# Mutating an antibody Fv against a head-tail connector protein

The binder, an antibody Fv, covered a largely helical surface of a head-tail connector protein from Eubacteriales, where exposed hydrophobic side chains lay among acidic and basic ones.

Target sequence, possibly a single domain: MTLEELKSWIHVDFNDDDGKLEIIRCASIEYIEDALGRYNEKRAKQKLLVATLAEDMYEKNRYTVDDKDEKVRYIIKSIINQEQLIGDDFVK

Starting Fv: VH: QVQLVQSGAEVKKPGESLKISCKGSGYTSTSRARGWVRQKPGKGLEWVGIIFPKSSQTRYSPSFQGLVTFSADKSSSTAYLQWSSLQASDTAIYYCARVTFHFGGWQMYVWGQGTTVTVSS VL: QSVLTQPPSASGTPGQRVTISCSGGSSNIGGAYVNWYQQLPATAPKLLIYNNNKRPSGVSDRFSGSKSGTSASLAISGLQSVDEADYFCAALDNLFFDILFGGGTKLTVL

Predicted complex (target, then binder):
Amino acid sequence: MTLEELKSWIHVDFNDDDGKLEIIRCASIEYIEDALGRYNEKRAKQKLLVATLAEDMYEKNRYTVDDKDEKVRYIIKSIINQEQLIGDDFVK
Amino acid sequence: QVQLVQSGAEVKKPGESLKISCKGSGYTSTSRARGWVRQKPGKGLEWVGIIFPKSSQTRYSPSFQGLVTFSADKSSSTAYLQWSSLQASDTAIYYCARVTFHFGGWQMYVWGQGTTVTVSS
Amino acid sequence: QSVLTQPPSASGTPGQRVTISCSGGSSNIGGAYVNWYQQLPATAPKLLIYNNNKRPSGVSDRFSGSKSGTSASLAISGLQSVDEADYFCAALDNLFFDILFGGGTKLTVL
């Protein structure tokens, strides 16, 4: 997932947050690597996972308070189960 | 399991340069994000910033921007914290930690033992 | 740059329940997960609570966390002398996009 791909996915068409989005992109990829063992750019579901995590991290920067955590958690768990995740994020 | 081993204590004079290291070992430690945390004598924890060794992306806390430089050697799983010109106010313990990311949280589960840096004339 | 607000000290006797508060704002605690770190004397910090209320493997269920609005709380039930330590809350701040720590709370077991 490139920065440009991520910006397209989350509908950001300005450059002011590029530095922040690069860090968010890197953090999201590391989450996937920890959960799945490696990030496979060629699997569309794993790219979706990166984009969903990154969007969640980015949107929390806007002071919007709602139940988005539940939706993001549900989507992430569903995709991880399909990719046959074994184990926990960092404690297992 | 996963470990972070930091370089030994340093005693320096104001104006000197310094580079300290944080080497990771274990299954999941190679090429993973490293956070740096400062603790001045008798004080609390302060975030210094983060480096992602794979991409070389860095982010510094505003209080440290321009004062320190992060670098990493991906092949040795080692992250570095560097000053070009130390000041007495840099006297502290510097911790590195592996940063993990879970549902939008940034957690530091694995910590190095800390490097004590003393800067005095 | 602001820090998260914690009481500088707390105390209790063995067997009691003690709580440690952590106050922030909408750009940090209000919009991000809160973690808690325990620092025993002369040691590196240890992750005690992550993502508001979850315990890493090996952390006693006497420790619990909660979050409401822009405040978080760490509770320690069945207080023991080994709980005497410094406790720090932490959260990502969305304005600066870096981690804020609380000032720390020194817990004394009487």
């Amino acid at each position: 997932m490139t920065l440009e791909e991520l910006k397209s996915w989350i509908h950001v068409d300005f450059n002011d947050d590029d530095g922040k989005l690069e860090i968010i992109r890197c953090a999201s990829i590391e989450y996937i690597e920890d959960a799945l063992g490696r990030y496979n750019e060629k699997r569309a579901k794993q790219k979706l996972l990166v984009a969903t995590l990154a969007e969640d991290m980015y949107e929390k920067n806007r002071y919007t308070v709602d139940d988005k955590d539940e939706k993001v958690r549900y989507i992430i768990k569903s995709i991880i189960n399909q990719e046959q995740l074994i184990g926990d994020d960092f404690v297992k | 399991q996963v470990q972070l081993v930091q370089s030994g204590a340093e005693v320096k004079k104001p104006g000197e340069s310094l580079k300290i290291s944080c080497k990771g070992s274990g299954y999941t430690s190679t090429s993973r994000a490293r956070g740096w945390v400062r603790q001045k004598p008798g004080k609390g924890l302060e975030w210094v910033g983060i480096i992602f060794p794979k991409s070389s992306q860095t982010r510094y806390s505003p209080s440290f921007q321009g004062l320190v430089t992060f670098s990493a050697d991906k092949s040795s799983s080692t992250a570095y914290l560097q000053w070009s010109s130390l000041q007495a106010s840099d006297t502290a313990i510097y911790y590195c930690a592996r940063v993990t990311f879970h549902f939008g949280g940034w957690q530091m589960y694995v910590w190095g033992q800390g490097t004590t840096v003393t800067v005095s004339s | 740059q602001s820090v998260l607000t914690q009481p500088p000290s707390a105390s209790g006797t063995p067997g009691q329940r003690v709580t440690i508060s952590c106050s922030g704002g909408s750009s940090n605690i209000g919009g991000a997960y809160v973690n808690w770190y325990q620092q025993l004397p002369a040691t590196a910090p240890k992750l005690l609570i992550y993502n508001n209320n979850k315990r890493p493997s090996g952390v006693s269920d006497r420790f619990s966390g909660s979050k409401s609005g822009t405040s978080a709380s760490l509770a320690i039930s069945g207080l023991q002398s080994v709980d005497e330590a410094d406790y720090f809350c932490a959260a990502l701040d969305n304005l600066f996009f870096d981690i804020l720590f609380g000032g720390g709370t020194k817990l004394t077991v009487l």

Residues were numbered sequentially along each chain, not by an antibody convention. Every structure and binding outcome here was a prediction, with no experimental measurement behind it. Each trial mutated the best design so far, called the parent, and was compared with it.

## Trial 1. Heavy-chain position 104

The form with G to R at heavy-chain position 104 was predicted to grip the target far more tightly. Glycine, in CDR-H3, had only grazed target K60. Arginine lay against target M57 and hydrogen-bonded to the backbone of M57 and E59. Its long arm and terminal hydrogen-bond donors probably reached surface that glycine could not. This variant became the parent.

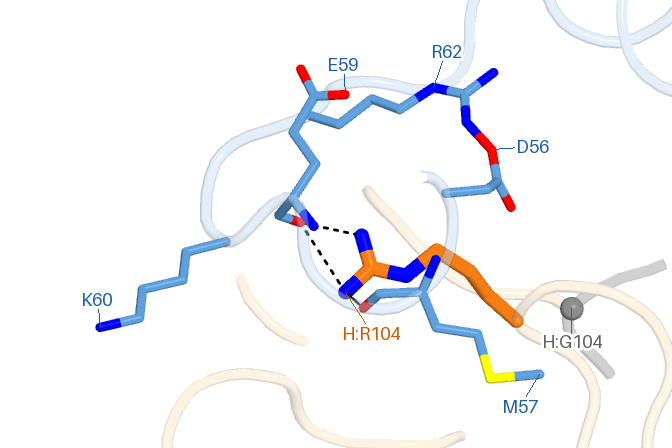
G to R at heavy-chain position 104 near target M57, E59 and K60, with the old side chain gray, the new one orange and target residues blue. Dashes in these pictures mark polar contacts in a single prediction; the discussion ignores those that don't recur across predictions.

## Trial 2. Light-chain position 31

G to S at light-chain position 31 left the binder's predicted hold about as tight as before. Glycine, in CDR-L1, had made no consistent contact, and serine merely brushed the target loop at R62, Y63 and V65, apparently too lightly to matter. The parent was retained.

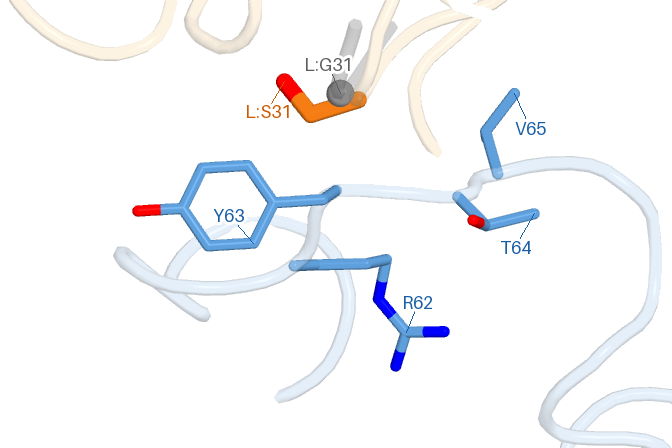
G to S at light-chain position 31 beside target R62, Y63 and V65.

## Trial 3. Heavy-chain positions 29, 55 and 104

Predicted binding after three heavy-chain mutations, S to F at position 29, S to A at position 55 and R to M at position 104, was weaker. Position 29 stayed clear of the target, and position 55 still only skimmed target C26. Methionine touched target M57 and K60 but could not donate arginine's hydrogen bonds. That loss was the likeliest cause, although it was not isolated. The parent stayed.

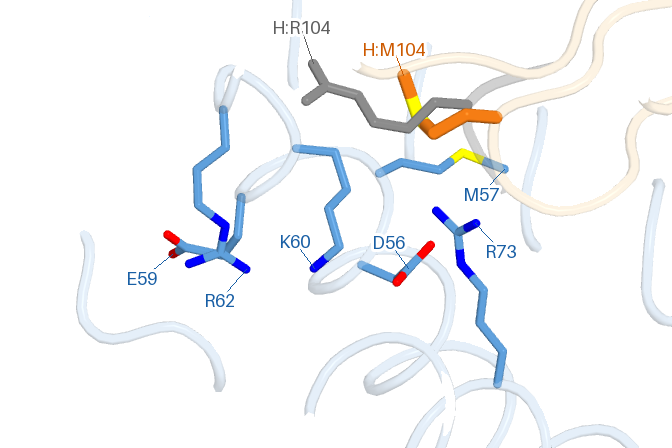
R to M at heavy-chain position 104 near target M57, E59 and K60.

## Trial 4. Heavy-chain positions 32 and 101, light-chain position 31

For R to W at heavy-chain position 32, F to Y at heavy-chain position 101 and G to E at light-chain position 31, the result was a sharp deterioration in predicted binding. In CDR-H1, tryptophan replaced arginine's salt bridges to target E33 and D34 with a hydrogen bond to D34. Tyrosine left phenylalanine's site on target A27 and E30 for Y31, M57 and a hydrogen bond to D56, while glutamate met target N61 and R62. These new contacts seemingly could not offset the lost charge pairing and packing, and the variant was discarded.

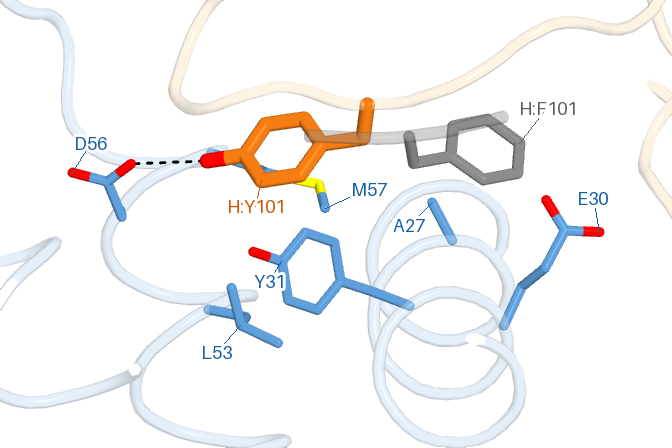
F to Y at heavy-chain position 101 among target A27, E30, Y31, D56 and M57.

## Trial 5. Heavy-chain positions 32 and 52

With R to S at position 32 and F to S at position 52 of the heavy chain, the modelled complex seemed far more loosely bound. No reliable arrangement emerged, so new contacts were unknown. In the parent, heavy-chain F52, in CDR-H2, covered target I23, C26, A27 and E30. Serine could presumably replace neither that ring nor the charge at position 32. Neither mutation was kept.

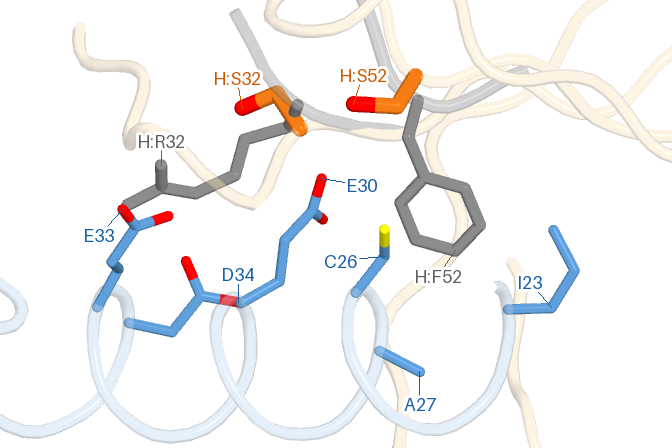
R to S at heavy-chain position 32 and F to S at position 52, drawn on the parent's pose near target I23, C26, A27, E30, E33 and D34.

## Trial 6. Heavy-chain position 52

The form with D in place of F at heavy-chain position 52 was predicted to grip the target far less tightly. It too could not be placed with confidence. Aspartate would have removed the ring from a mostly nonpolar patch and set a negative charge near target E30. This lone mutation marked heavy-chain F52 as a probable anchor, and the parent stood.

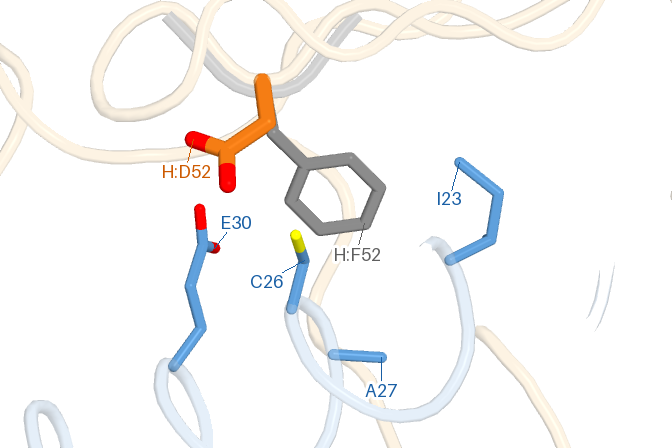
F to D at heavy-chain position 52, drawn on the parent's pose near target I23, C26, A27 and E30.

## Trial 7. Heavy-chain position 102 and light-chain position 94

H to Y at heavy-chain position 102, together with N to E at light-chain position 94, left the binder's predicted hold much looser. Histidine had rested against target Y31, and asparagine, in CDR-L3, had hydrogen-bonded to target K20. Both replacements were larger and may have fitted poorly, but without a dependable model the cause stayed unresolved. The parent was unchanged.

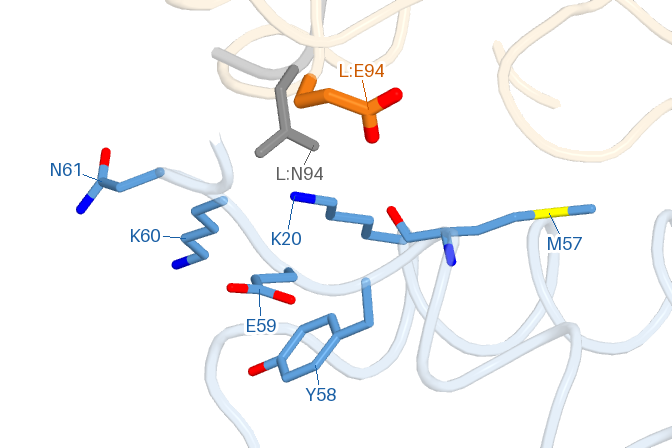
N to E at light-chain position 94, drawn on the parent's pose near target K20, M57 and K60.

## Trial 8. Heavy-chain position 104 and light-chain position 33

Computed binding after R to G at heavy-chain position 104 and Y to D at light-chain position 33 was weaker. Glycine gave up the bonds to the backbone of target M57 and E59, undoing the gain of trial 1. Aspartate lost tyrosine's hydrogen bond to target R73 and, despite its complementary charge, found no lasting contact, perhaps being too short. Both mutations were dropped.

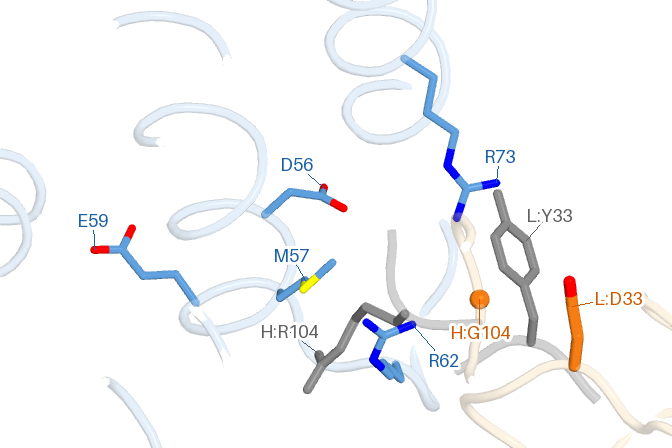
R to G at heavy-chain position 104 and Y to D at light-chain position 33 near target M57, E59 and R73.

## Trial 9. Heavy-chain positions 52 and 103

The verdict on F to K at position 52 and F to W at position 103, both in the heavy chain, was that predicted binding deteriorated greatly. The complex could not be modelled reliably. Lysine put a charge on the nonpolar patch, as aspartate had, which might alone have sufficed. Tryptophan's fit against target L53, R73 and I76, where phenylalanine had lain, could not be judged. The parent remained.

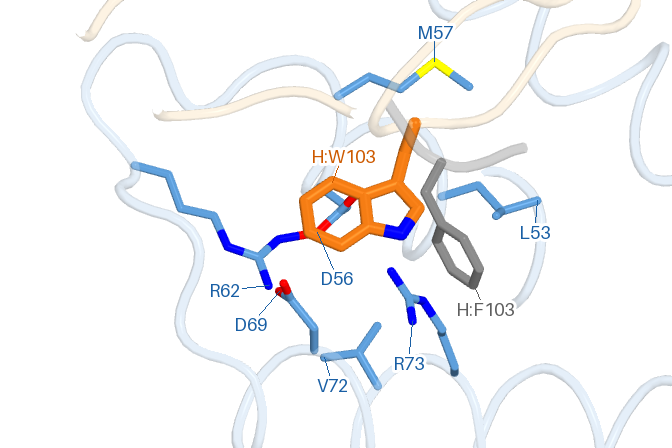
F to W at heavy-chain position 103, drawn on the parent's pose near target L53, D56 and R73.

## Trial 10. Heavy-chain position 102 and light-chain position 31

With H to E at heavy-chain position 102 and G to S at light-chain position 31, the modelled complex seemed more tightly bound. Glutamate kept histidine's contact with target Y31 and added a salt bridge to target K77, although light-chain K54 now also lay near that like charge. Serine settled against target Y63 with a backbone-to-backbone hydrogen bond. Since serine alone had been neutral in trial 2, the salt bridge was the likelier source of the gain. Both mutations entered the new parent.

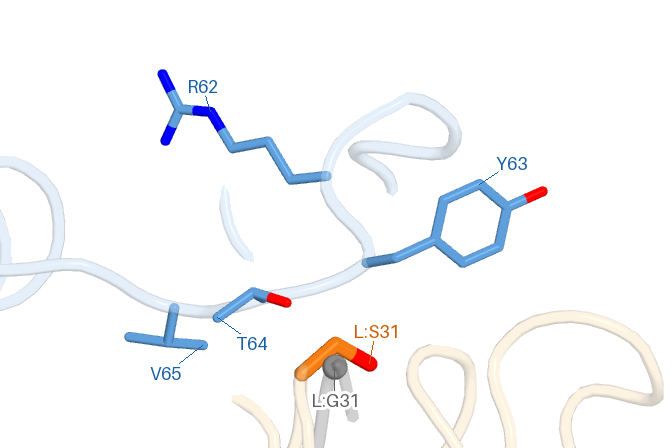
G to S at light-chain position 31 beside target R62, Y63 and V65.

## Trial 11. Heavy-chain positions 32 and 58, light-chain position 97

The form carrying R to Y at heavy-chain position 32, T to W at heavy-chain position 58 and F to Y at light-chain position 97 was predicted to grip far less tightly. Its placement was uncertain. Position 32 again lost its charge, and a bulky ring replaced a threonine that had just grazed target I23. Position 97 gained a hydroxyl where phenylalanine had nestled among target K20, I23, I24 and M57. Any of these might have been responsible, and none was kept.

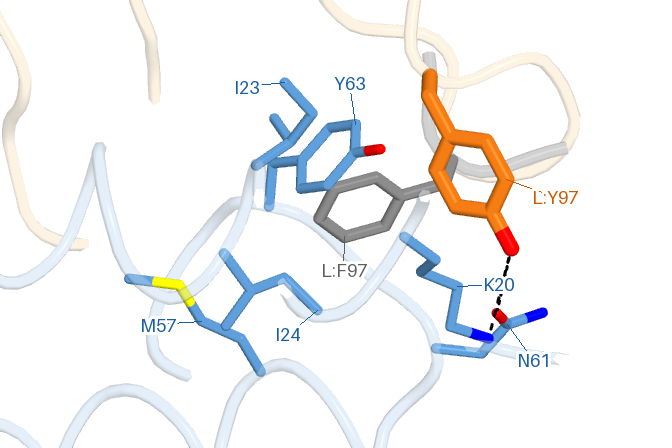
F to Y at light-chain position 97 among target K20, I23, I24 and M57.

## Trial 12. Heavy-chain position 55

S to P at heavy-chain position 55 left the predicted grip about as tight. Proline pressed against target C26, which serine had only skimmed, and a few contacts formed elsewhere. However, heavy-chain K54 lost its salt bridge to target E33, and light-chain S31 left target Y63. Gains and losses apparently balanced, and the parent stayed.

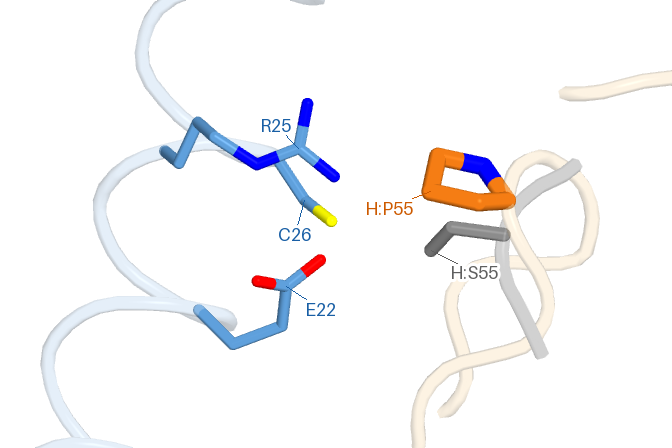
S to P at heavy-chain position 55 near target E22, R25 and C26.

## Trial 13. Light-chain position 32

Predicted binding after A to L at light-chain position 32 was about the same. Leucine reached target M57, whereas alanine had made no regular contact. Heavy-chain R104 traded a backbone hydrogen bond to target D56 for a salt bridge, while heavy-chain E102 slipped off target Y31. The added bulk seemed to rearrange the interface without net benefit and was not adopted.

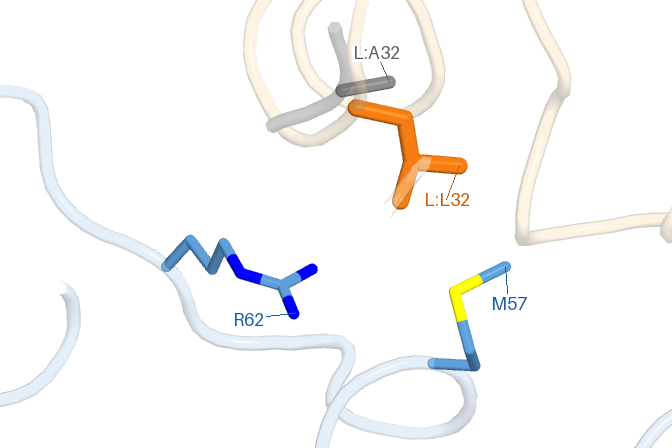
A to L at light-chain position 32 near target M57 and R62.

## Trial 14. Heavy-chain positions 52 and 103, light-chain position 31

For F to I at heavy-chain position 52, F to Y at heavy-chain position 103 and S to R at light-chain position 31, the outcome was a steep decline in predicted binding. Isoleucine still touched target I23 and C26 but no longer A27 or E30, and heavy-chain A33 lost its backbone hydrogen bond to E30. Tyrosine kept phenylalanine's contacts except target K77. Arginine exchanged target Y63 for bonds to the backbone of E59 and R62. Though not isolated, the shrunken footprint suggested that position 52 needed breadth as well as hydrophobicity. The parent was retained.

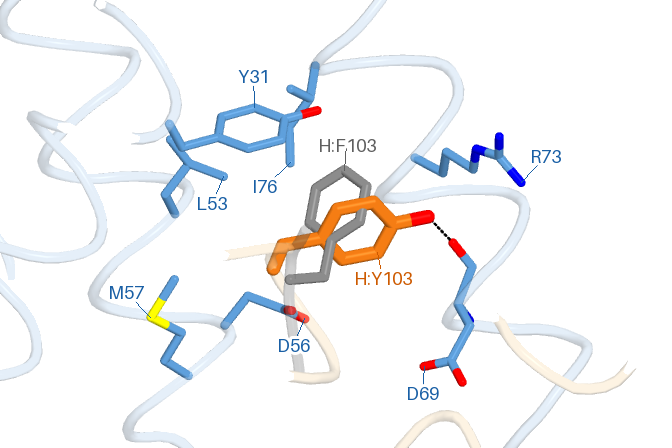
F to Y at heavy-chain position 103 among target L53, D56, R73 and I76.

## Trial 15. Heavy-chain positions 31 and 57, light-chain position 94

With S to T at heavy-chain position 31, Q to V at heavy-chain position 57 and N to D at light-chain position 94, the computed complex seemed more tightly bound. Threonine, like serine, only brushed target E30, and valine kept glutamine's contacts with target E22 and C26. Aspartate turned asparagine's now glancing contacts into a salt bridge with target K20. That was a plausible contributor, though credit could not be apportioned, and the longer glutamate had accompanied a predicted loss in trial 7. All three were carried forward.

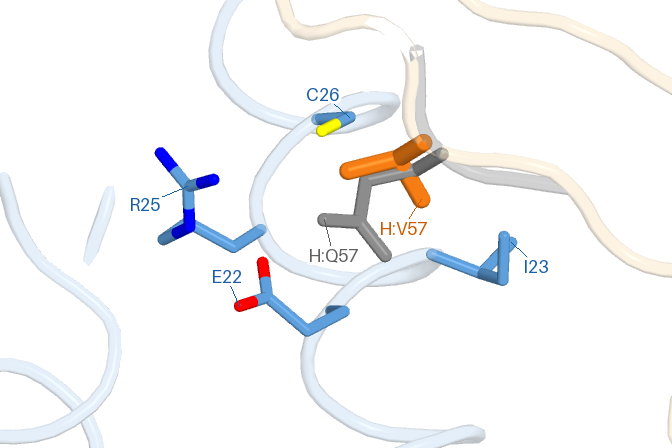
Q to V at heavy-chain position 57 near target E22 and C26.

## Trial 16. Heavy-chain positions 50 and 101, light-chain position 33

The form with I to V at heavy-chain position 50, F to L at heavy-chain position 101 and Y to F at light-chain position 33 was predicted to grip less tightly. Valine lost a faint contact with target I23, and leucine kept target A27 but not E30. Phenylalanine still lay against target R73 but lacked the hydroxyl to hydrogen-bond with it. New contacts with target Y63 apparently did not compensate for these trimmed side chains, and the parent stood.

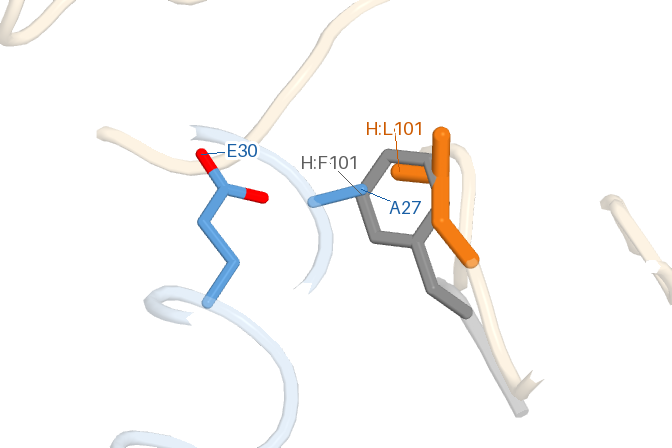
F to L at heavy-chain position 101 near target A27 and E30.

## The best design and the target's preferences

The best design came from trial 15 and was predicted to bind far more tightly than the starting Fv, with a confidently modelled interface. Its heavy chain carried S to T at position 31, Q to V at position 57, H to E at position 102 and G to R at position 104. Its light chain carried G to S at position 31 and N to D at position 94.

Final Fv: VH: QVQLVQSGAEVKKPGESLKISCKGSGYTSTTRARGWVRQKPGKGLEWVGIIFPKSSVTRYSPSFQGLVTFSADKSSSTAYLQWSSLQASDTAIYYCARVTFEFRGWQMYVWGQGTTVTVSS VL: QSVLTQPPSASGTPGQRVTISCSGGSSNIGSAYVNWYQQLPATAPKLLIYNNNKRPSGVSDRFSGSKSGTSASLAISGLQSVDEADYFCAALDDLFFDILFGGGTKLTVL

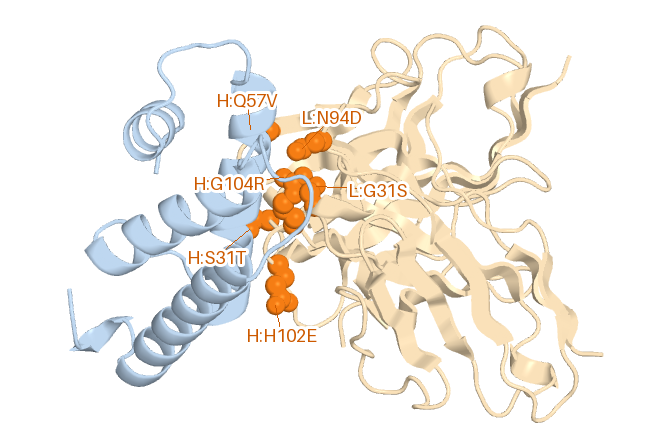
The whole final complex, with the target pale blue, the binder pale orange and the side chains that differ from the start as orange spheres.

The predictions favored phenylalanine over the target's nonpolar patches: heavy-chain F52 and F101 around target A27 and E30, heavy-chain F103 against L53 and I76, and light-chain F97 against I23 and I24. Around these, they favored complementary charges, with heavy-chain R32 facing target E33 and D34, heavy-chain E102 facing K77 and light-chain D94 facing K20. They also favored hydrogen-bonding groups with reach, namely heavy-chain R104 at the backbone of target M57 and light-chain Y33 at target R73.

The clearest things to avoid were an acid at heavy-chain position 52 and glycine at position 104. Combined mutations also argued, less directly, against removing the charge of heavy-chain R32 or replacing any of the four phenylalanines. Extra contact alone, at heavy-chain position 55 or light-chain positions 31 and 32, brought no predicted benefit.